Mutating a minibinder against a DCL family protein

The target was a DCL family protein from Hyphomicrobiales.

Target sequence: MARRQDIVIGSEVFTTQAEARARFRSILYKYRLGETIDAADAQFMTLALQRHPEAATKIGSGIQSFQVRAADFGTRCFWVNRVDGTSEKFSFNACYKPASNK

Starting binder: HSIAILILIEIIEEMIYNNYRAIAHAKEKLKNGSGESVQDLKNDISQLQEDIKDLYAELERARAQ

This is the structural model for those sequences.
């Protein structure tokens, strides 16, 4: 049973933010740079992105796929590829942290 | 005092340095405006800071060997 402070993404329950962060990092470092994220992980990422405070903007025309791309100084970032052919990066921290009320 | 441990320490120190460089770059983007979401940049900085904490913990363990 999920506790009040738990982070729930689909069927996955994280009891701490650190657990959720580890789950996102396991996906982020699983793929080669430029590789499309597989279907199982994409299902998780789809549910996670809906928690993002700017989810409507990030999703845009609809989610086609997710990708891991290079970021500054050897770090990595998630990107959403939209059905209209556009793409945008997003931070996974925003997908598990509490959203602002306003 | 293994050569492998010394190499590991150097790698961790380089990772810490590069994470600080990424934070500085993200802060510069906030200051100058980059077209990126302000909230995305703040979340990126927070993520990098958490990674640095983990790297310092790894560094301390490596130095204790």
């Amino acid at each position: 049973m999920a506790r009040r402070q738990d982070i729930v993404i689909g069927s996955e329950v994280f009891t701490t933010q650190a657990e959720a962060r580890a789950r996102f990092r396991s996906i982020l470092y699983k793929y080669r740079l430029g590789e499309t994220i597989d279907a199982a992980d994409a299902q998780f990422m789809t549910l996670a992105l809906q928690r993002h405070p700017e989810a409507a903007t990030k999703i845009g025309s609809g989610i086609q796929s997710f990708q891991v791309r290079a970021a500054d100084f050897g770090t990595r970032c998630f990107w959403v590829n939209r059905v209209d052919g556009t793409s945008e990066k997003f931070s996974f921290n925003a997908c598990y942290k509490p959203a602002s009320n306003k | 005092h293994s050569i492998a441990i010394l190499i590991l320490i150097e790698i961790i120190e380089e990772m810490i340095y590069n994470n600080y460089r990424a934070i500085a770059h993200a802060k510069e983007k906030l200051k100058n405006g980059s077209g990126e979401s302000v909230q995305d940049l703040k979340n990126d900085i927070s993520q990098l800071q958490e990674d640095i904490k983990d790297l310092y913990a790894e560094l301390e363990r490596a130095r204790a060997q």

All structures and binding effects here are a prediction model's educated guesses, not measurements.

The first mutant was Q47F, in the binder's second helix, where the glutamine rested against target F92 and N93. As a result, predicted affinity fell, and the starting design stayed. The mutant could not be placed reliably on the target, perhaps because a rigid ring fitted poorly where a slim, polar side chain had been.

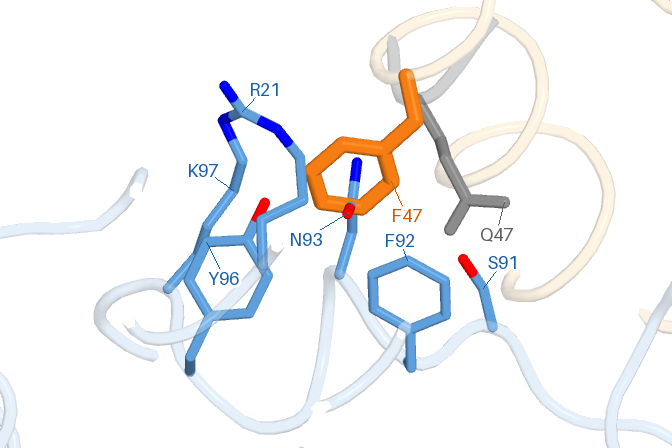
Q47F laid onto the earlier design's pose, with the old side chain gray, the new one orange and target residues, including F92 and N93, blue. In every panel, a dashed line is a polar contact in that particular model; a bond that most other predictions lack is treated as absent in the text.

Next came N18W/Q39D/D44I. Binder N18, in helix 1, lay against target F73; in helix 2, Q39 had no steady partner, while D44 formed a salt bridge with target K89 and a hydrogen bond with S91. The combination worsened predicted binding and was dropped. No dependable complex emerged, so the cause was unclear, though losing D44's polar contacts was a candidate.

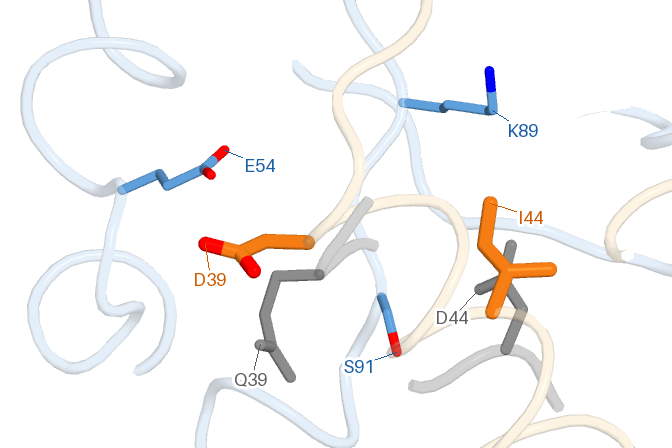
D44I and Q39D with target E54, K89 and S91.

E50D shortened a helix 2 acid that leaned on target R21 and paired with its charge. Predicted affinity rose sharply, making this the best design so far. The aspartate held on to target R21 and added a salt bridge to K97 and a hydrogen bond to N93. Binder S46 and Q47 gained hydrogen bonds to target N93 and F92, respectively, while binder S37, D40 and N43 gave up hydrogen bonds. The shorter acid probably let this part of the helix seat better.

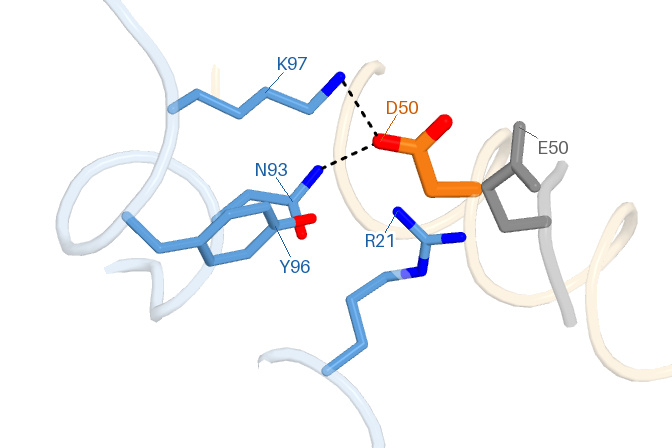
E50D with target R21, N93, Y96 and K97.

E36A/Q39M/D44S changed the binder's loop residue E36 and helix residue D44, both paired with target K89, along with Q39, which grazed target E54. These mutations cost predicted affinity and were discarded. M39 settled against target E54, but A36 had no lasting contact and S44 only brushed target S91. Removing both acids from K89 may have outweighed the new packing.

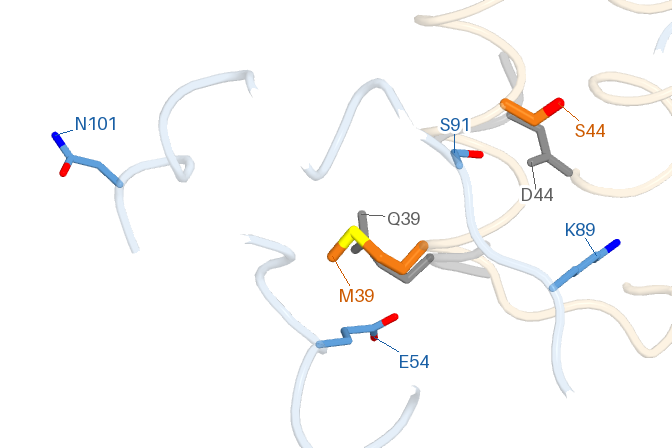
D44S and Q39M with target E54, K89 and S91.

Consider A22V, which enlarged a helix 1 alanine in light contact with target D72 and F73. It made predicted binding much worse and was not kept. The valine pressed against target F73, while binder S46 and D50 lost their hydrogen bonds to target N93. Extra bulk on one helix seemed to unseat the other.

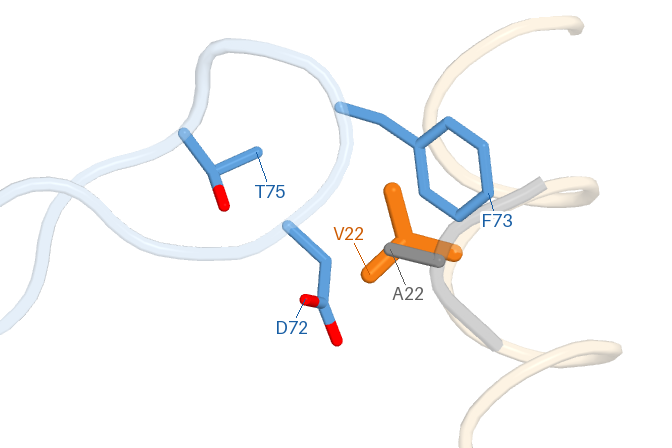
A22V with target D72, F73 and T75.

In N19T/S46D/D54V, binder N19 had skimmed target T75, S46 had made a backbone hydrogen bond with target N93, and D54 had formed salt bridges with target R21 and R25. Computed affinity increased, and all three mutations were carried forward. D46 bonded to target N93 and paired with K97, V54 lay along target R25, and T19 remained marginal. Binder L48 also met target T75, and binder K53 no longer sat near the like charge of target R21. Better charge matching plausibly helped, but no single mutation could be credited.

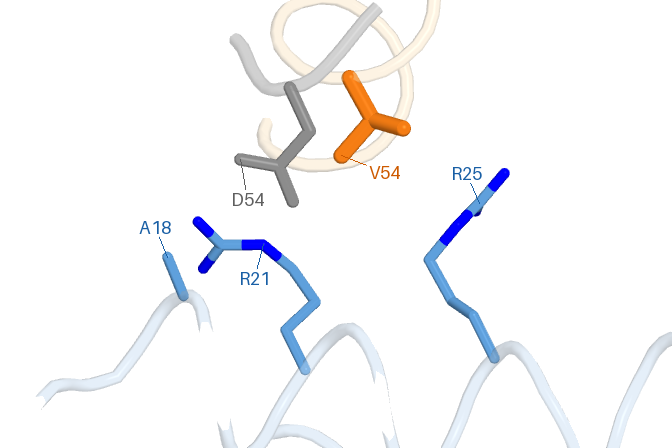
D54V with target A18, R21 and R25.

N18Y/D46Q/Q47T altered N18 beside target F73, D46 beside target N93 and K97, and Q47, which by now hydrogen-bonded to target S91 and the backbone of F92 and N93. The result was a large predicted loss of affinity, and the set was rejected. The binder had no trustworthy placement. Possibly the charge at 46 was missed, or threonine was too short to replace glutamine.

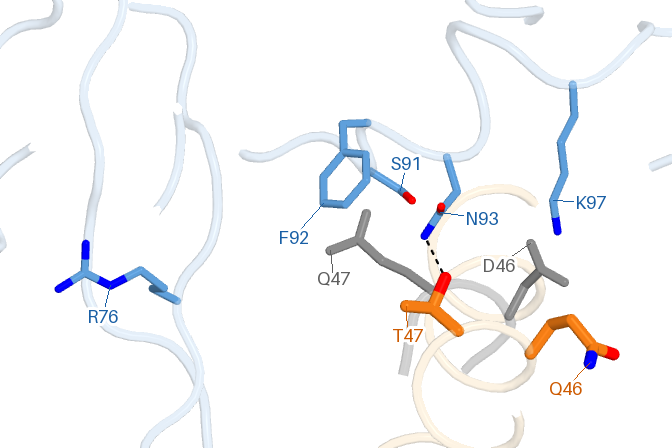
Q47T and D46Q with target S91, F92, N93 and K97.

A22L put leucine in place of the alanine lying at the edge of target D72, F73 and T75. It greatly weakened modelled binding, so alanine stayed. No convincing arrangement was found, which, together with the valine result, suggested there was little room here.

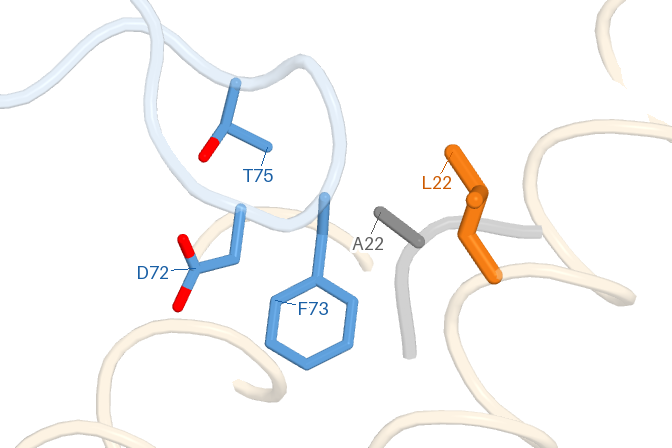
A22L with target D72, F73 and T75.

T19S/R21K/D51H involved binder T19, just reaching target T75, the binder's own R21, against target F73, and binder D51, paired with target R25. Predicted affinity dropped far below that of the best design so far. The complex was too uncertain to interpret, though a mostly neutral histidine would be a poor substitute for an acid facing arginine.

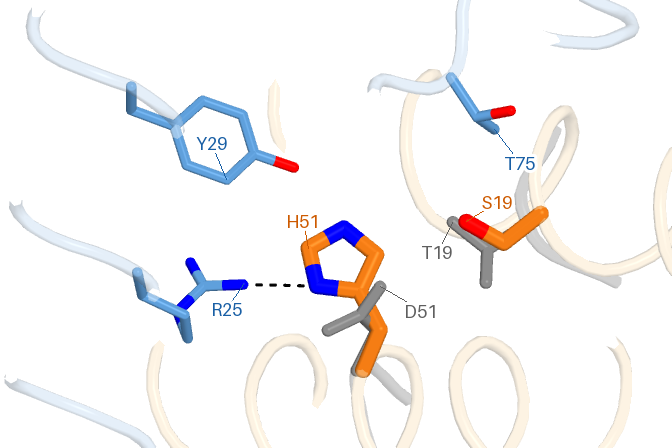
D51H and T19S with target R25, Y29 and T75.

D40Y replaced a helix 2 acid in mixed surroundings, bridged to target K58 but close to the negative E54 and E88. Predicted affinity declined as a result, and D40 was retained. The tyrosine lay against target K89 and F90, but binder D44 lost its bridge to K89, and binder K29 ended up near that same positive charge. Relieving the original repulsion apparently did not pay for the disrupted salt bridges.

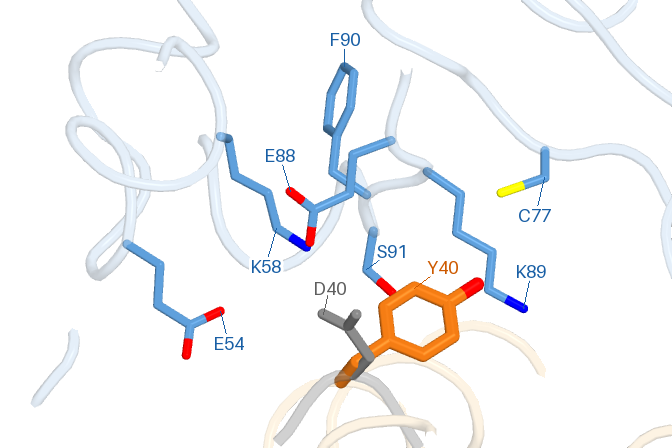
D40Y with target E54, K58, E88, K89 and F90.

Take D51Y, which exchanged the helix 2 acid paired with target R25 for an aromatic residue. It was predicted to bind far more weakly and was set aside. Its position on the target was unresolved; lost charge, added bulk or both could have been responsible.

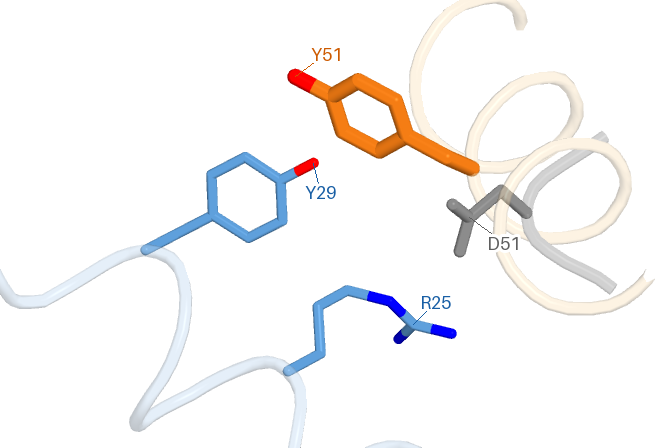
D51Y with target R25 and Y29.

E36D shortened the loop acid that bridged to target K89. Expected affinity roughly matched the best design so far, which stayed unchanged. The aspartate made no consistent contact, suggesting the bridge was dispensable, perhaps because binder D44 still engaged that lysine.

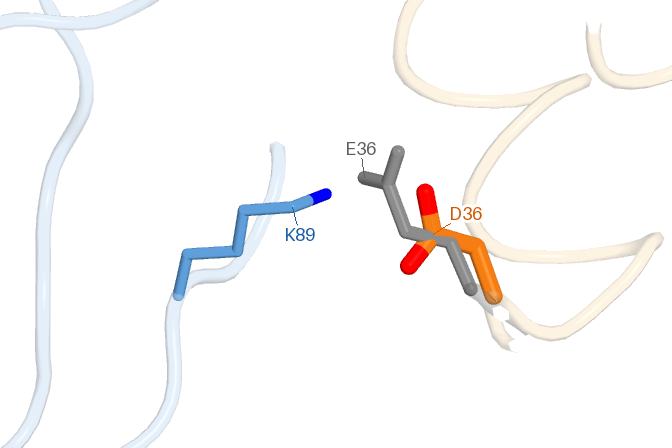
E36D with target K89.

H25Y/D40Q/Q47H changed H25, on helix 1 against target F73, D40, paired with target K58, and Q47, nestled along target S91 to N93. Much predicted affinity was lost, and none of these was kept. Without a reliable complex the blame could not be divided, although histidine might well have failed to reproduce glutamine's bonds to the target backbone.

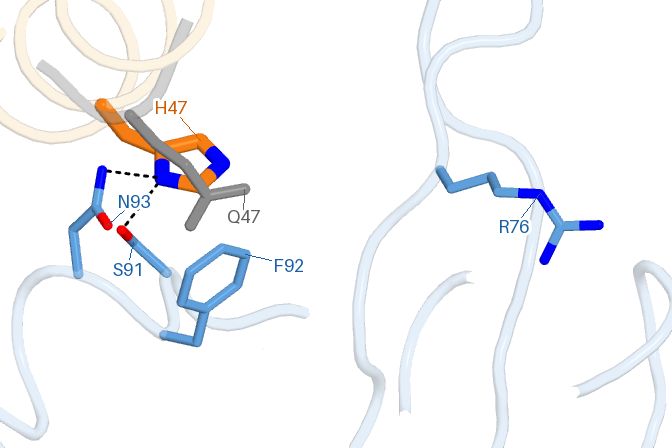
Q47H with target S91, F92 and N93.

Then there was E36W, which swapped the loop's acidic partner of target K89 for a large ring. It left predicted binding about the same and was not adopted. Tryptophan rested against the lysine in place of the salt bridge, again suggesting a tolerant position.

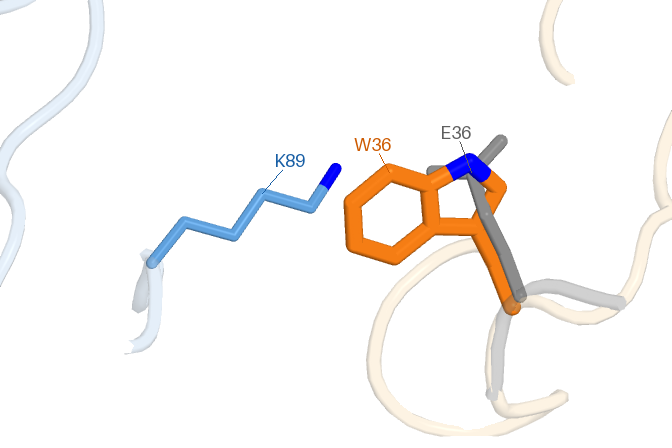
E36W with target K89.

D50Y replaced the aspartate that engaged target R21, N93 and K97. Computed affinity decreased steeply relative to the best design so far, so D50 remained. Tyrosine contacted target R21 and R25 but made none of the acid's polar interactions, and binder Q47 lost its bonds to the backbone of target F92 and N93. Contacts regained by binder H25, S37 and D40 evidently did not compensate.

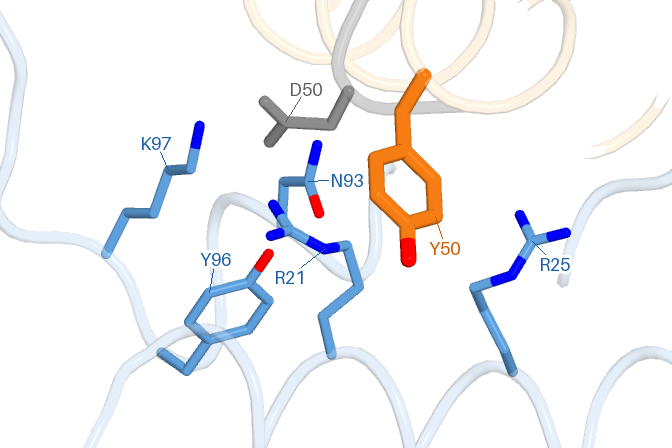
D50Y with target R21, R25, N93 and K97.

D51E lengthened the acid paired with target R25 by one carbon. It brought a large gain in predicted affinity and was kept. Glutamate preserved the bridge and added a hydrogen bond to target Y29; binder M15 also came against Y29, and binder E58 paired with target R25. Unlike histidine or tyrosine, it offered extra reach with the same charge, which likely explained the gain.

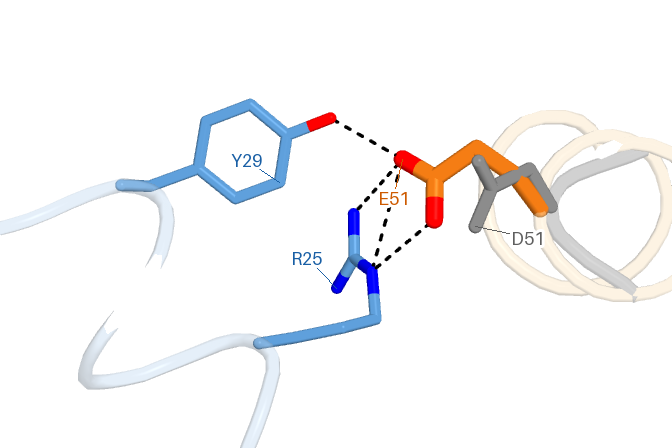
D51E with target R25 and Y29.

The best design overall carried N19T/S46D/E50D/D51E/D54V. It had a confidently modelled interface and was predicted to bind far better than the starting binder.

Final binder: HSIAILILIEIIEEMIYNTYRAIAHAKEKLKNGSGESVQDLKNDIDQLQDEIKVLYAELERARAQ

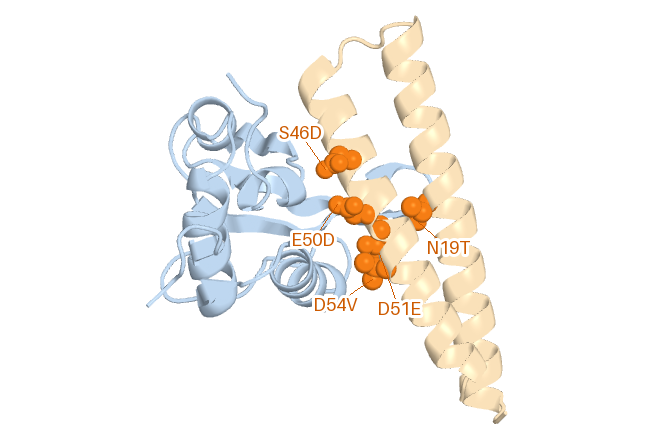
The whole final complex, with the target pale blue, the binder pale orange and side chains that differ from the start as orange spheres.

For this target, the predictions favored an acidic second helix facing target R21, R25, K89 and K97, with side-chain length tuned to each site. The clearest preferences were a short aspartate at binder position 50, serving target R21, N93 and K97, and a longer glutamate at 51, reaching target R25 and Y29. They also favored keeping glutamine at 47 to bond with the target backbone, and aspartate over tyrosine at 40. Binder D44, D46 and V54 fitted this surface too, but were only tested alongside other mutations.

On helix 1, binder N18, R21 and H25 lay against target F73, and the predictions favored a small alanine at 22, while loop position 36 tolerated quite different side chains. The things to avoid were extra bulk at binder position 22, aromatic rings at 40, 47, 50 or 51, and probably leaving target K89 without an acidic partner.